# Mutating a nanobody against a cytochrome c biogenesis protein

The target was a cytochrome c biogenesis protein from Alphaproteobacteria.

Target sequence: MAIAVCTTTGTREEARAIARACVEARLVACAHLDEIESCFFWDGAMQEEREVRVMLKTIEESYDAVVDMIQKHHSYEEPAIYAFKIDVGSASYLQWILDNSCGA

Starting nanobody, numbered sequentially: QVQLVESGGALVQPGGSLRLSCAASGRVSSKINFRWYRQAPGKEREWVAYIISAVRLTLYEDSVKGRFTISRDDARNTVYLQMNSLKPEDTAVYYCAAERRIFSPKIEYWGQGTQVTVSS

The two are predicted to dock like this:
Amino acid sequence: MAIAVCTTTGTREEARAIARACVEARLVACAHLDEIESCFFWDGAMQEEREVRVMLKTIEESYDAVVDMIQKHHSYEEPAIYAFKIDVGSASYLQWILDNSCGA
Amino acid sequence: QVQLVESGGALVQPGGSLRLSCAASGRVSSKINFRWYRQAPGKEREWVAYIISAVRLTLYEDSVKGRFTISRDDARNTVYLQMNSLKPEDTAVYYCAAERRIFSPKIEYWGQGTQVTVSS
Repeated sequence: MAIAVCTTTGTREEARAIARACVEARLVACAHLDEIESCFFWDGAMQEEREVRVMLKTIEESYDAVVDMIQKHHSYEEPAIYAFKIDVGSASYLQWILDNSCGA
Repeated sequence: QVQLVESGGALVQPGGSLRLSCAASGRVSSKINFRWYRQAPGKEREWVAYIISAVRLTLYEDSVKGRFTISRDDARNTVYLQMNSLKPEDTAVYYCAAERRIFSPKIEYWGQGTQVTVSS
């Protein structure tokens, strides 16, 4: 089953490094990078930070390998890592993800 | 709890070189990332260089690219800023900063600063 694995980094360069490592290893079919604004409570106050979100299109079988690659290339002490299932999509797109996420 | 102490600031002639040091102590790990900032009189503090040890990435503000080099000595818990081809515009107090990131929150630590003056 196709999934989108997400993480966030502090800079575009870090996001690109993660994306490149995953694609070059054939663990993910593609990566999308978005500049985002994060809002959260921390230390009793509302805070805002600019981050870059990396969305990696892959398969469930490759999830653990993708997480390992993210952790290897991530600069955060504890990175945010999560995934969405891609329940439906065009047949050609889903097949392309399968063909390019051969992982494990 | 990270403490940072900068040193190496001095008066130098244009075209000269300086090496700034930032000694880190306390809870320092490979996941602590370091930056140099500078603040000229009457101006806002600006980012100069960033080192991300975990991915061996260094980044520079455009006006210092090719002249400044940031590096880290893990054995000594010390970060350096090698400054070459110094210009009067580089005159500022230089600050070392360290950050930890846990998910999105950023925890920052700052040094006291060291003065760099470039004049003939």

All structures and binding changes here were predicted by a computational model, and none was measured.

## CDR3 at the target's aromatic patch and Glu77

The first mutant was Ser104Pro, in the binder's CDR3. The serine lay against target Phe40 and hydrogen bonded to target Glu51. The mutation was predicted to destabilize the complex, so the starting design remained the running best. The model could not place the mutant reliably. Proline has neither a hydroxyl nor a backbone NH, so losing the bond to Glu51 was a plausible cause, as was a distorted loop.

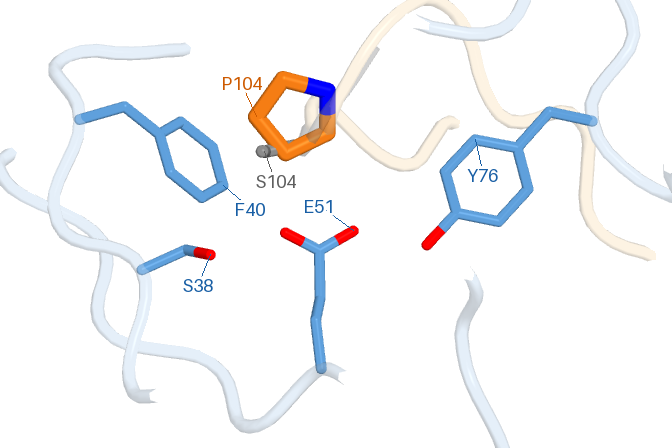
Ser104Pro beside target Phe40 and Glu51, with the old side chain gray, the new one orange and target residues blue. Throughout, dashed lines are the polar contacts of just the one model drawn; the text follows the consensus of the predictions, so the two can differ.

Next door, Pro105Ala replaced a proline that rested on target Phe40 and Trp42. This mutant was predicted to bind better and became the running best. Ala105 kept only the Trp42 contact, while binder Ile102 also reached Trp42 and binder Phe103 lost target Pro79. Removing the proline ring may have let the loop settle more comfortably around the tryptophan.

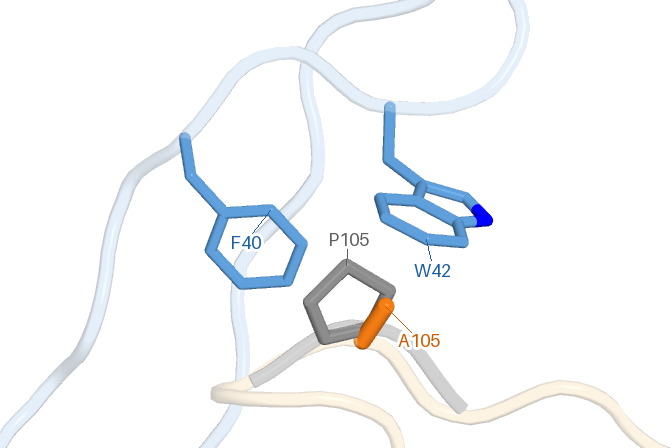
Pro105Ala with target Phe40 and Trp42.

Arg100Pro changed a residue that formed a salt bridge with target Glu77. By the model, the mutant was far less likely to bind, and no dependable binding mode emerged. Proline both removed the charge facing Glu77 and restricted the backbone, and either could have been responsible.

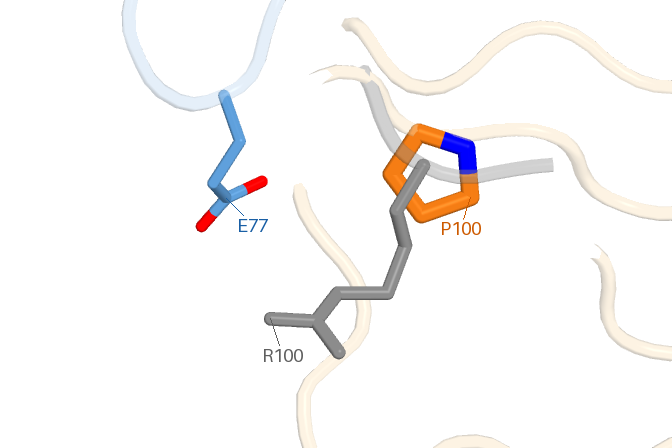
Arg100Pro with target Glu77.

## The CDRs along the target's helices and the His74 to Glu78 loop

Lys31Thr, Tyr50Ile, Ile52Leu and Leu59Lys came together. Lys31 had hydrogen bonded to the backbone of target His74 and touched Glu77. Tyr50 had met target Thr11, Ile52 target Glu14 and Ser75, and Leu59 target Glu13. The modelled interface deteriorated. Thr31 only grazed Glu77, Leu52 kept just Ser75, and Ile50 and Lys59 found no lasting partner. The general thinning of contacts probably mattered, and placing a lysine near the target's glutamates did not produce a salt bridge.

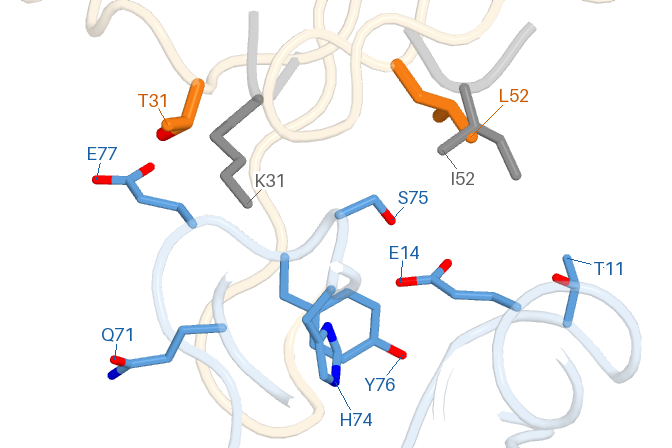
Lys31Thr and Ile52Leu among target Glu14, His74, Ser75 and Glu77.

Another mutant combined Asn33Tyr, Arg101Met, Ile102Tyr and Phe103Ile. Asn33 had brushed target Ser75, and Ile102 had contacted target Trp42 and Glu77. Arg101 had a salt bridge to target Glu51 and a hydrogen bond to Tyr76, and the backbones of Arg101 and Phe103 bonded to the target's Glu77 and Glu78 segment. Predicted binding was far worse, with no reliable placement. Methionine cannot reproduce arginine's polar contacts, which made it a suspect, though no mutation was isolated.

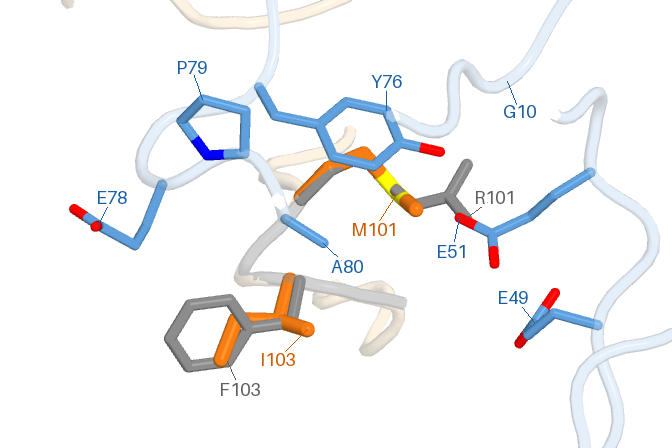
Arg101Met and Phe103Ile near target Glu51, Tyr76 and Glu78.

In CDR2, Ala54Pro and Val55Met replaced an alanine that skimmed target His74 and Ser75 and a valine that sat against target His73. The pair was predicted to stabilize the complex and joined Pro105Ala in the running best. Both new residues contacted His73, and Met55 also reached target Ala17, although binder Ile52 lost Glu14 and binder Leu57 lost Glu13. The longer methionine may have spanned the two helices better, while proline may have steadied the turn.

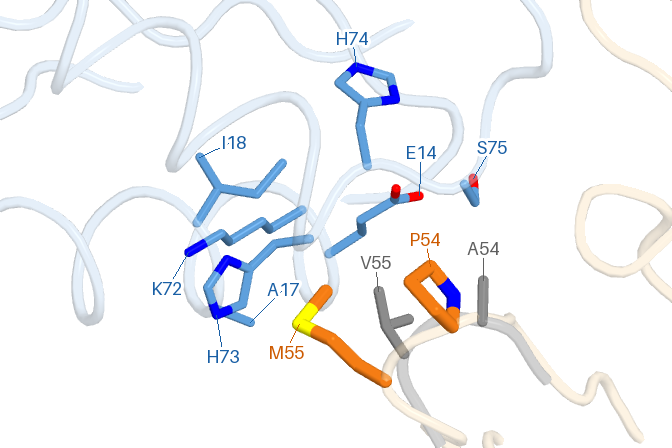
Ala54Pro and Val55Met with target Ala17, His73, His74 and Ser75.

Lys31Ser, Pro54Tyr, Leu57Val and Phe103Asn followed. Lys31 had engaged target His74 and Glu77, and the other three had touched target His73, Glu14 and Glu78, respectively. The modelled interface deteriorated sharply. Tyr54 covered both histidines, but Ser31 lost the hydrogen bond, Val57 had no consistent contact, and Asn103 made only glancing ones. Backbone bonding to Glu78 moved from binder residues 101 and 103 to Ile102, suggesting that CDR3 had slipped.

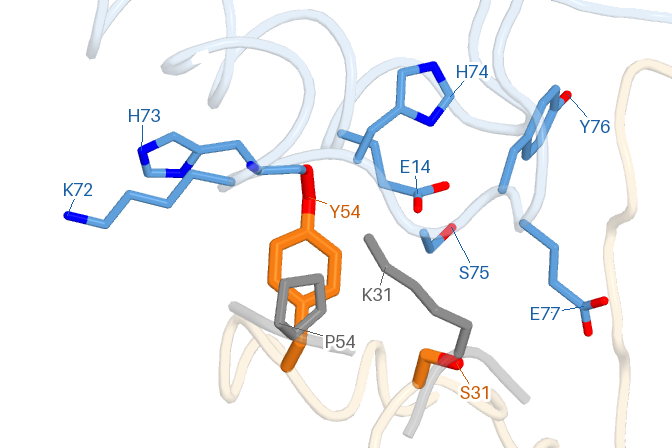
Pro54Tyr and Lys31Ser near target His73, His74, Ser75 and Glu77.

Ser53Gly and Leu57Ile altered a serine in light contact with target His74 and Ser75 and a leucine lying on target Glu14. Predicted binding was essentially unchanged, and the running best stayed. Ile57 touched both Glu13 and Glu14, and binder Pro54 gained His74, so added contacts alone did not guarantee an improvement.

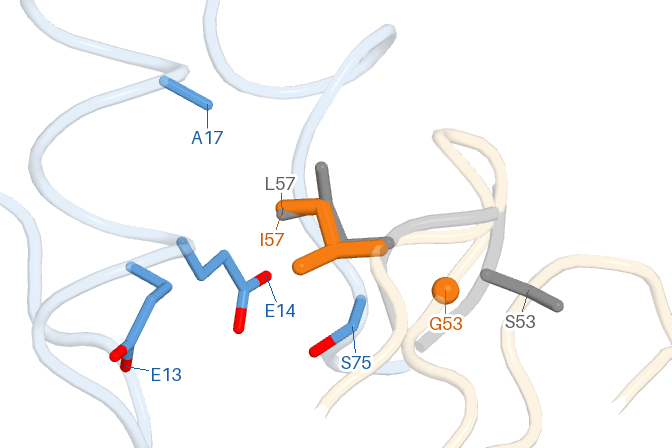
Leu57Ile and Ser53Gly with target Glu13, Glu14 and Ser75.

Asn33Thr replaced a CDR1 residue that hydrogen bonded to the backbone of target Ser75. The mutant was about as likely to bind, by the model, and was not adopted. Thr33 merely brushed Ser75, while binder Leu57 picked up target Ala17. Either the hydrogen bond was worth little or the new packing offset its loss.

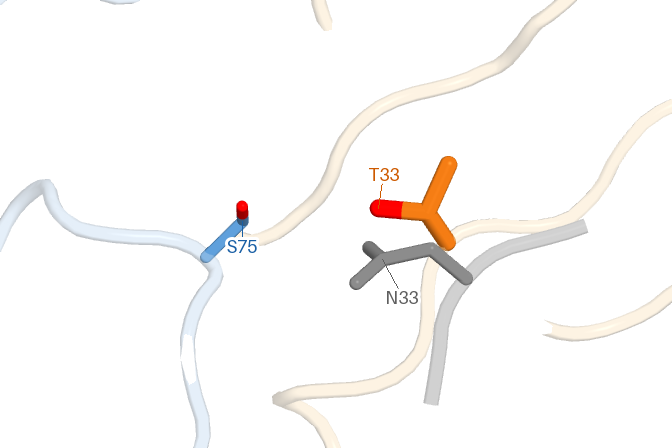
Asn33Thr with target Ser75.

## CDR2 on the helices and CDR3 on the strands

Pro54Gln, Leu59His, Arg100Glu and Phe103Leu were tried as a set. Pro54 had touched target His73, Leu59 target Thr11 and Glu13, and Phe103 target Glu78, while Arg100 had paired with target Glu77. The set was predicted to destabilize the complex severely, and its geometry was uncertain. A glutamate facing Glu77 would be expected to repel it. This fit the earlier Arg100Pro result, though the other mutations could have contributed.

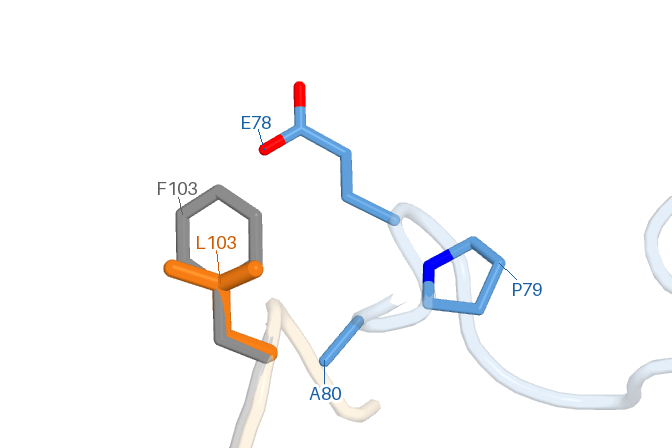
Phe103Leu beside target Glu78, Pro79 and Ala80.

The next mutant carried Met55Val, Leu59Gln, Ile102Arg and Ser104Arg. Met55 and Leu59 had contacted the target's helices, Ile102 had lain against target Trp42, Glu77 and Glu78, and Ser104 against target Phe40 and Glu51. It was predicted to bind far worse and could not be positioned with confidence. Despite the acidic surroundings, arginine may have been too bulky for these two CDR3 sites.

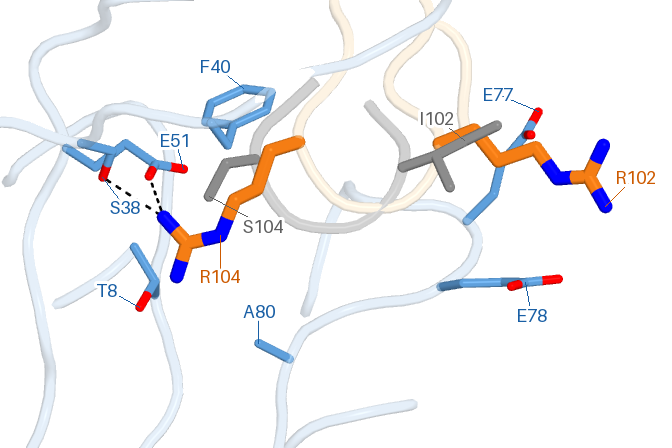
Ser104Arg and Ile102Arg among target Phe40, Glu51, Glu77 and Glu78.

Ser53Ala, Leu57Val, Ser104Thr and Ile107Val came next. Leu57 had met target Glu14, and Ser104 had bonded to target Glu51. Ser53 had only skimmed target His74 and Ser75, and Ile107 target Trp42. The modelled interface deteriorated greatly. Thr104 still touched Phe40 and Glu51 but made no hydrogen bond, Val57 just grazed Glu13, and binder Ile102 lost Glu77. Threonine's extra methyl may have turned its hydroxyl away from Glu51, one way that conservative mutations could have proved costly.

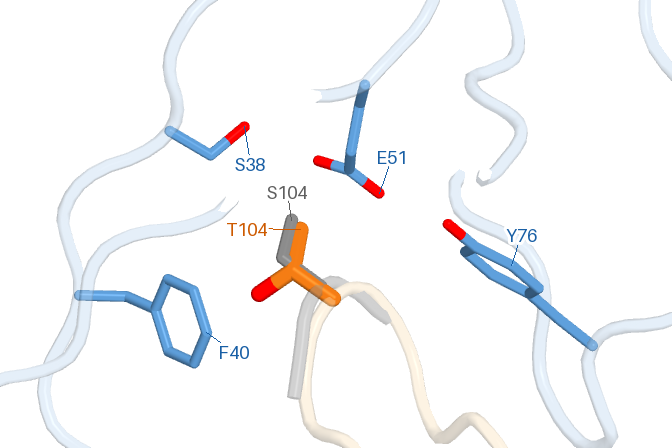
Ser104Thr with target Ser38, Phe40, Glu51 and Tyr76.

Met55Leu and Leu57Ile changed the methionine spanning target Ala17 and His73 and the leucine on target Glu14. Predicted stability held level, and the running best was retained. Leu55 lost Ala17 while Ile57 added Glu13, so the effects may have cancelled, or both may have been small.

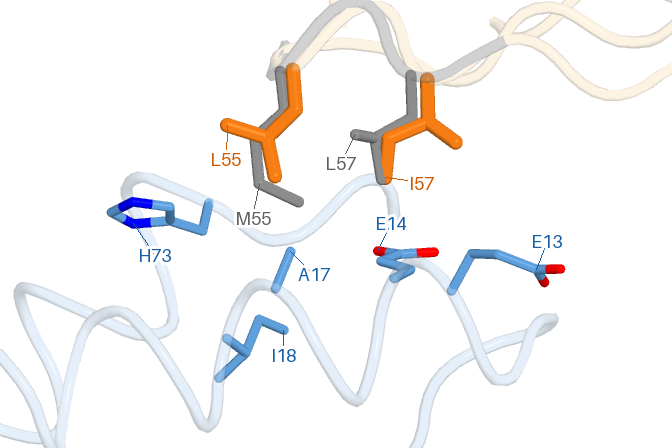
Met55Leu and Leu57Ile with target Glu13, Glu14, Ala17 and His73.

Tyr50Ser, Ser53Ile, Phe103His and Ser104Asp were then combined. Tyr50 had contacted target Thr11, Ser53 the edges of target His74 and Ser75, Phe103 target Glu78, and Ser104 target Phe40 and Glu51. Binding became much less likely by the model, which gave no trustworthy arrangement. One probable cause was that Asp104 brought a negative charge to a site facing Glu51.

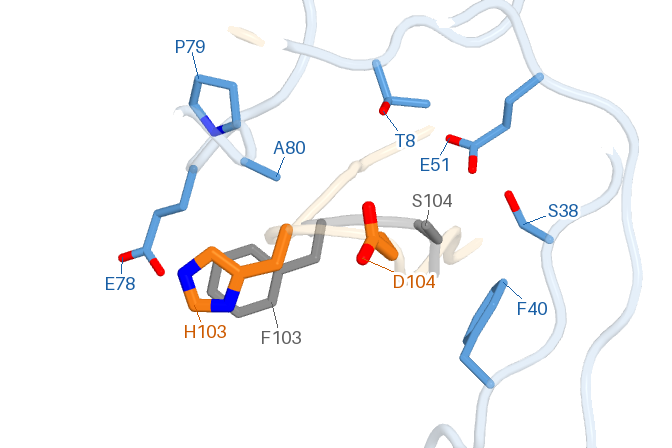
Phe103His and Ser104Asp near target Phe40, Glu51 and Glu78.

Ser53Gly returned alongside Lys106Arg. The serine had lightly touched target His74 and Ser75, and the lysine had formed a salt bridge with target Glu49. Predicted binding stayed about the same, and the pair was not taken up. Arg106 preserved the salt bridge, suggesting that either positive side chain could serve there.

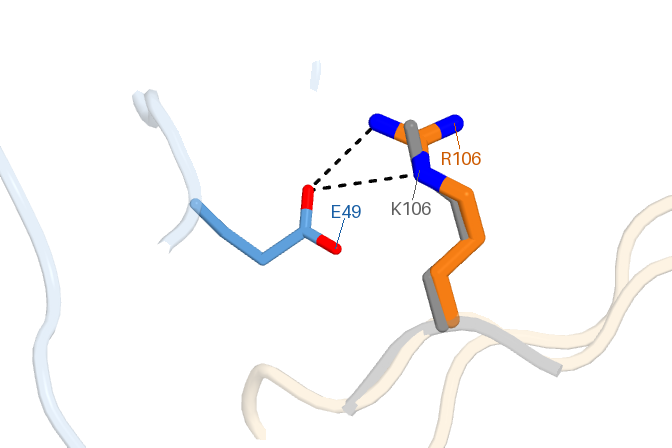
Lys106Arg with target Glu49.

Ser53Thr, Pro54Phe, Ser104Asp and Ile107Phe made up another mutant. The first two positions had bordered target His73 to Ser75, Ser104 had engaged target Phe40 and Glu51, and Ile107 had grazed target Trp42. The mutations were predicted to destabilize the complex heavily, leaving no reliable contacts to inspect. A second poor result with Asp104 fit repulsion from Glu51, although the two new phenylalanines could also have crowded the interface.

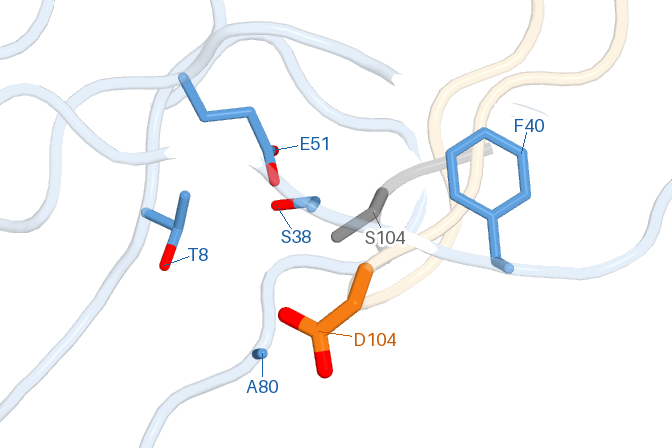
Ser104Asp beside target Ser38, Phe40 and Glu51.

## Around target Ser75, Tyr76 and Glu13

Ser30Asn, Asn33Thr, Ser53Gly and Leu57Ile were introduced together. Ser30 had no persistent target contact, Asn33 had bonded to the backbone of target Ser75, Ser53 had skimmed target His74 and Ser75, and Leu57 had rested on target Glu14. The modelled interface improved, and all four mutations entered the running best.

Asn30 still had no steady partner, Thr33 and Gly53 brushed Ser75, and Ile57 covered Glu13 and Glu14. Elsewhere, binder Arg27 gained a salt bridge with target Glu77, binder Lys31 traded its Glu77 contact for a hydrogen bond to the backbone of Tyr76, and binder Pro54 reached His74. Three of these mutations had appeared in neutral mutants, so Ser30Asn or the combination may have repositioned CDR1.

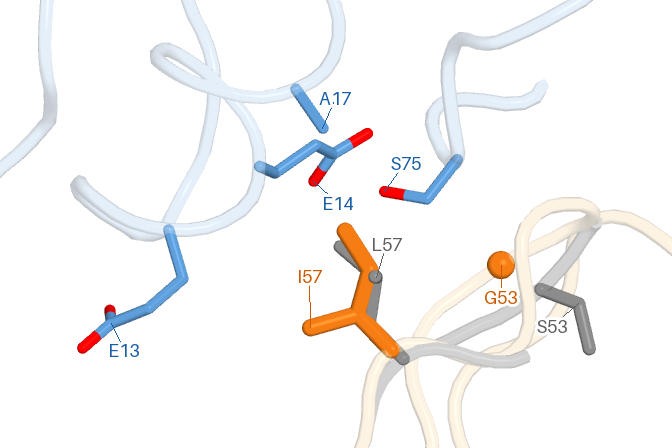
Leu57Ile and Ser53Gly near target Glu13, Glu14, Ala17 and Ser75.

Ile52Ala, Met55Gln, Leu59Arg and Arg101Leu were made on that background. Ile52 had touched target Thr11, Met55 target Ala17 and His73, and Leu59 target Glu13, while Arg101 had bonded to target Glu51, Tyr76 and Glu77. The mutant was predicted to bind much worse. The nanobody shifted, and CDR1 lost its salt bridge and its hydrogen bonds to target Gln71 and His74. Leu101 kept backbone bonding and still lay against Tyr76, but lacked arginine's side-chain bonds, which probably contributed.

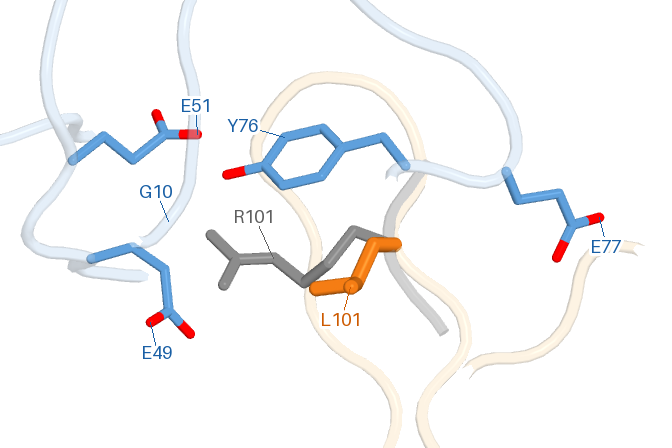
Arg101Leu with target Glu49, Glu51, Tyr76 and Glu77.

Leu59Phe and Arg101Lys changed the leucine on target Glu13 and the arginine linking target Glu51 and Tyr76. By the model, this mutant was far less likely to bind. Phe59 kept Glu13, but Lys101 made neither the Glu51 salt bridge nor the Tyr76 hydrogen bond. Binder Lys106 also lost Glu49, and binder Ile52 lost Thr11. Position 101 seemed to need the reach and multiple hydrogen bond donors of arginine as well as its charge, though an effect of Phe59 could not be excluded.

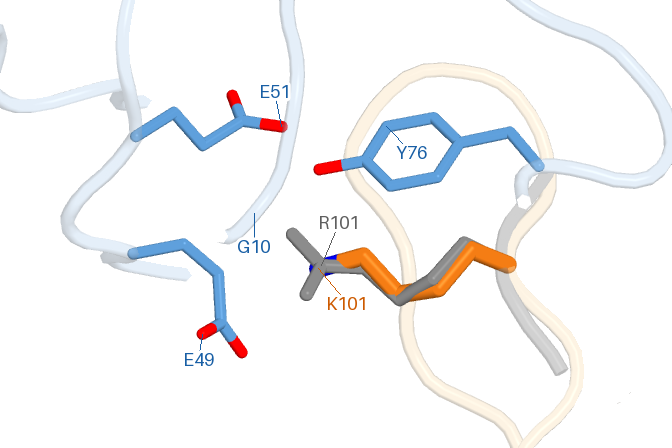
Arg101Lys with target Gly10, Glu49, Glu51 and Tyr76.

## The interface as a whole

The overall best design carried Ser30Asn, Asn33Thr, Ser53Gly, Ala54Pro, Val55Met, Leu57Ile and Pro105Ala. It was predicted to bind far better than the start, with moderate confidence in the modelled interface.

Its sequence: QVQLVESGGALVQPGGSLRLSCAASGRVSNKITFRWYRQAPGKEREWVAYIIGPMRITLYEDSVKGRFTISRDDARNTVYLQMNSLKPEDTAVYYCAAERRIFSAKIEYWGQGTQVTVSS

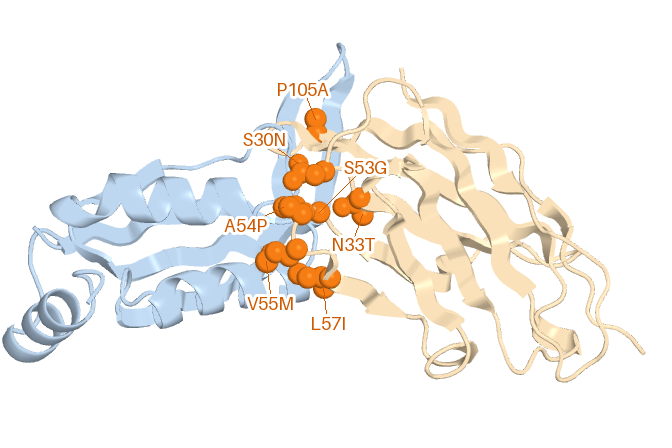
The whole complex, with the target pale blue, the binder pale orange and side chains that differ from the start as orange spheres.

Against this acidic site, the predictions favored positive charges at particular binder positions: Arg100 and Arg27 at target Glu77, Arg101 at target Glu51 and Tyr76, and lysine or arginine at 106 facing target Glu49. Within CDR3, they favored hydrophobic Ile102 and Phe103 along target Glu78, a small serine at 104 bonding to target Glu51, and alanine over proline at 105 against target Trp42. The evidence for positions 101 to 103 came only from combined mutations.

CDR1 and CDR2 were more accommodating. There the model favored Lys31 bonding to the target's backbone, with nonpolar Pro54, Met55 and Ile57 against the helices, and it tolerated leucine at 55 or 57. It disfavored proline at 100 or 104, and every mutant that replaced Arg101 or Phe103, put a larger or acidic residue at 104, or reversed the charge at 100. Mutants adding positive charge at 59, 102 or 104 were also predicted to bind worse, so charge appeared useful only where it could meet a specific partner.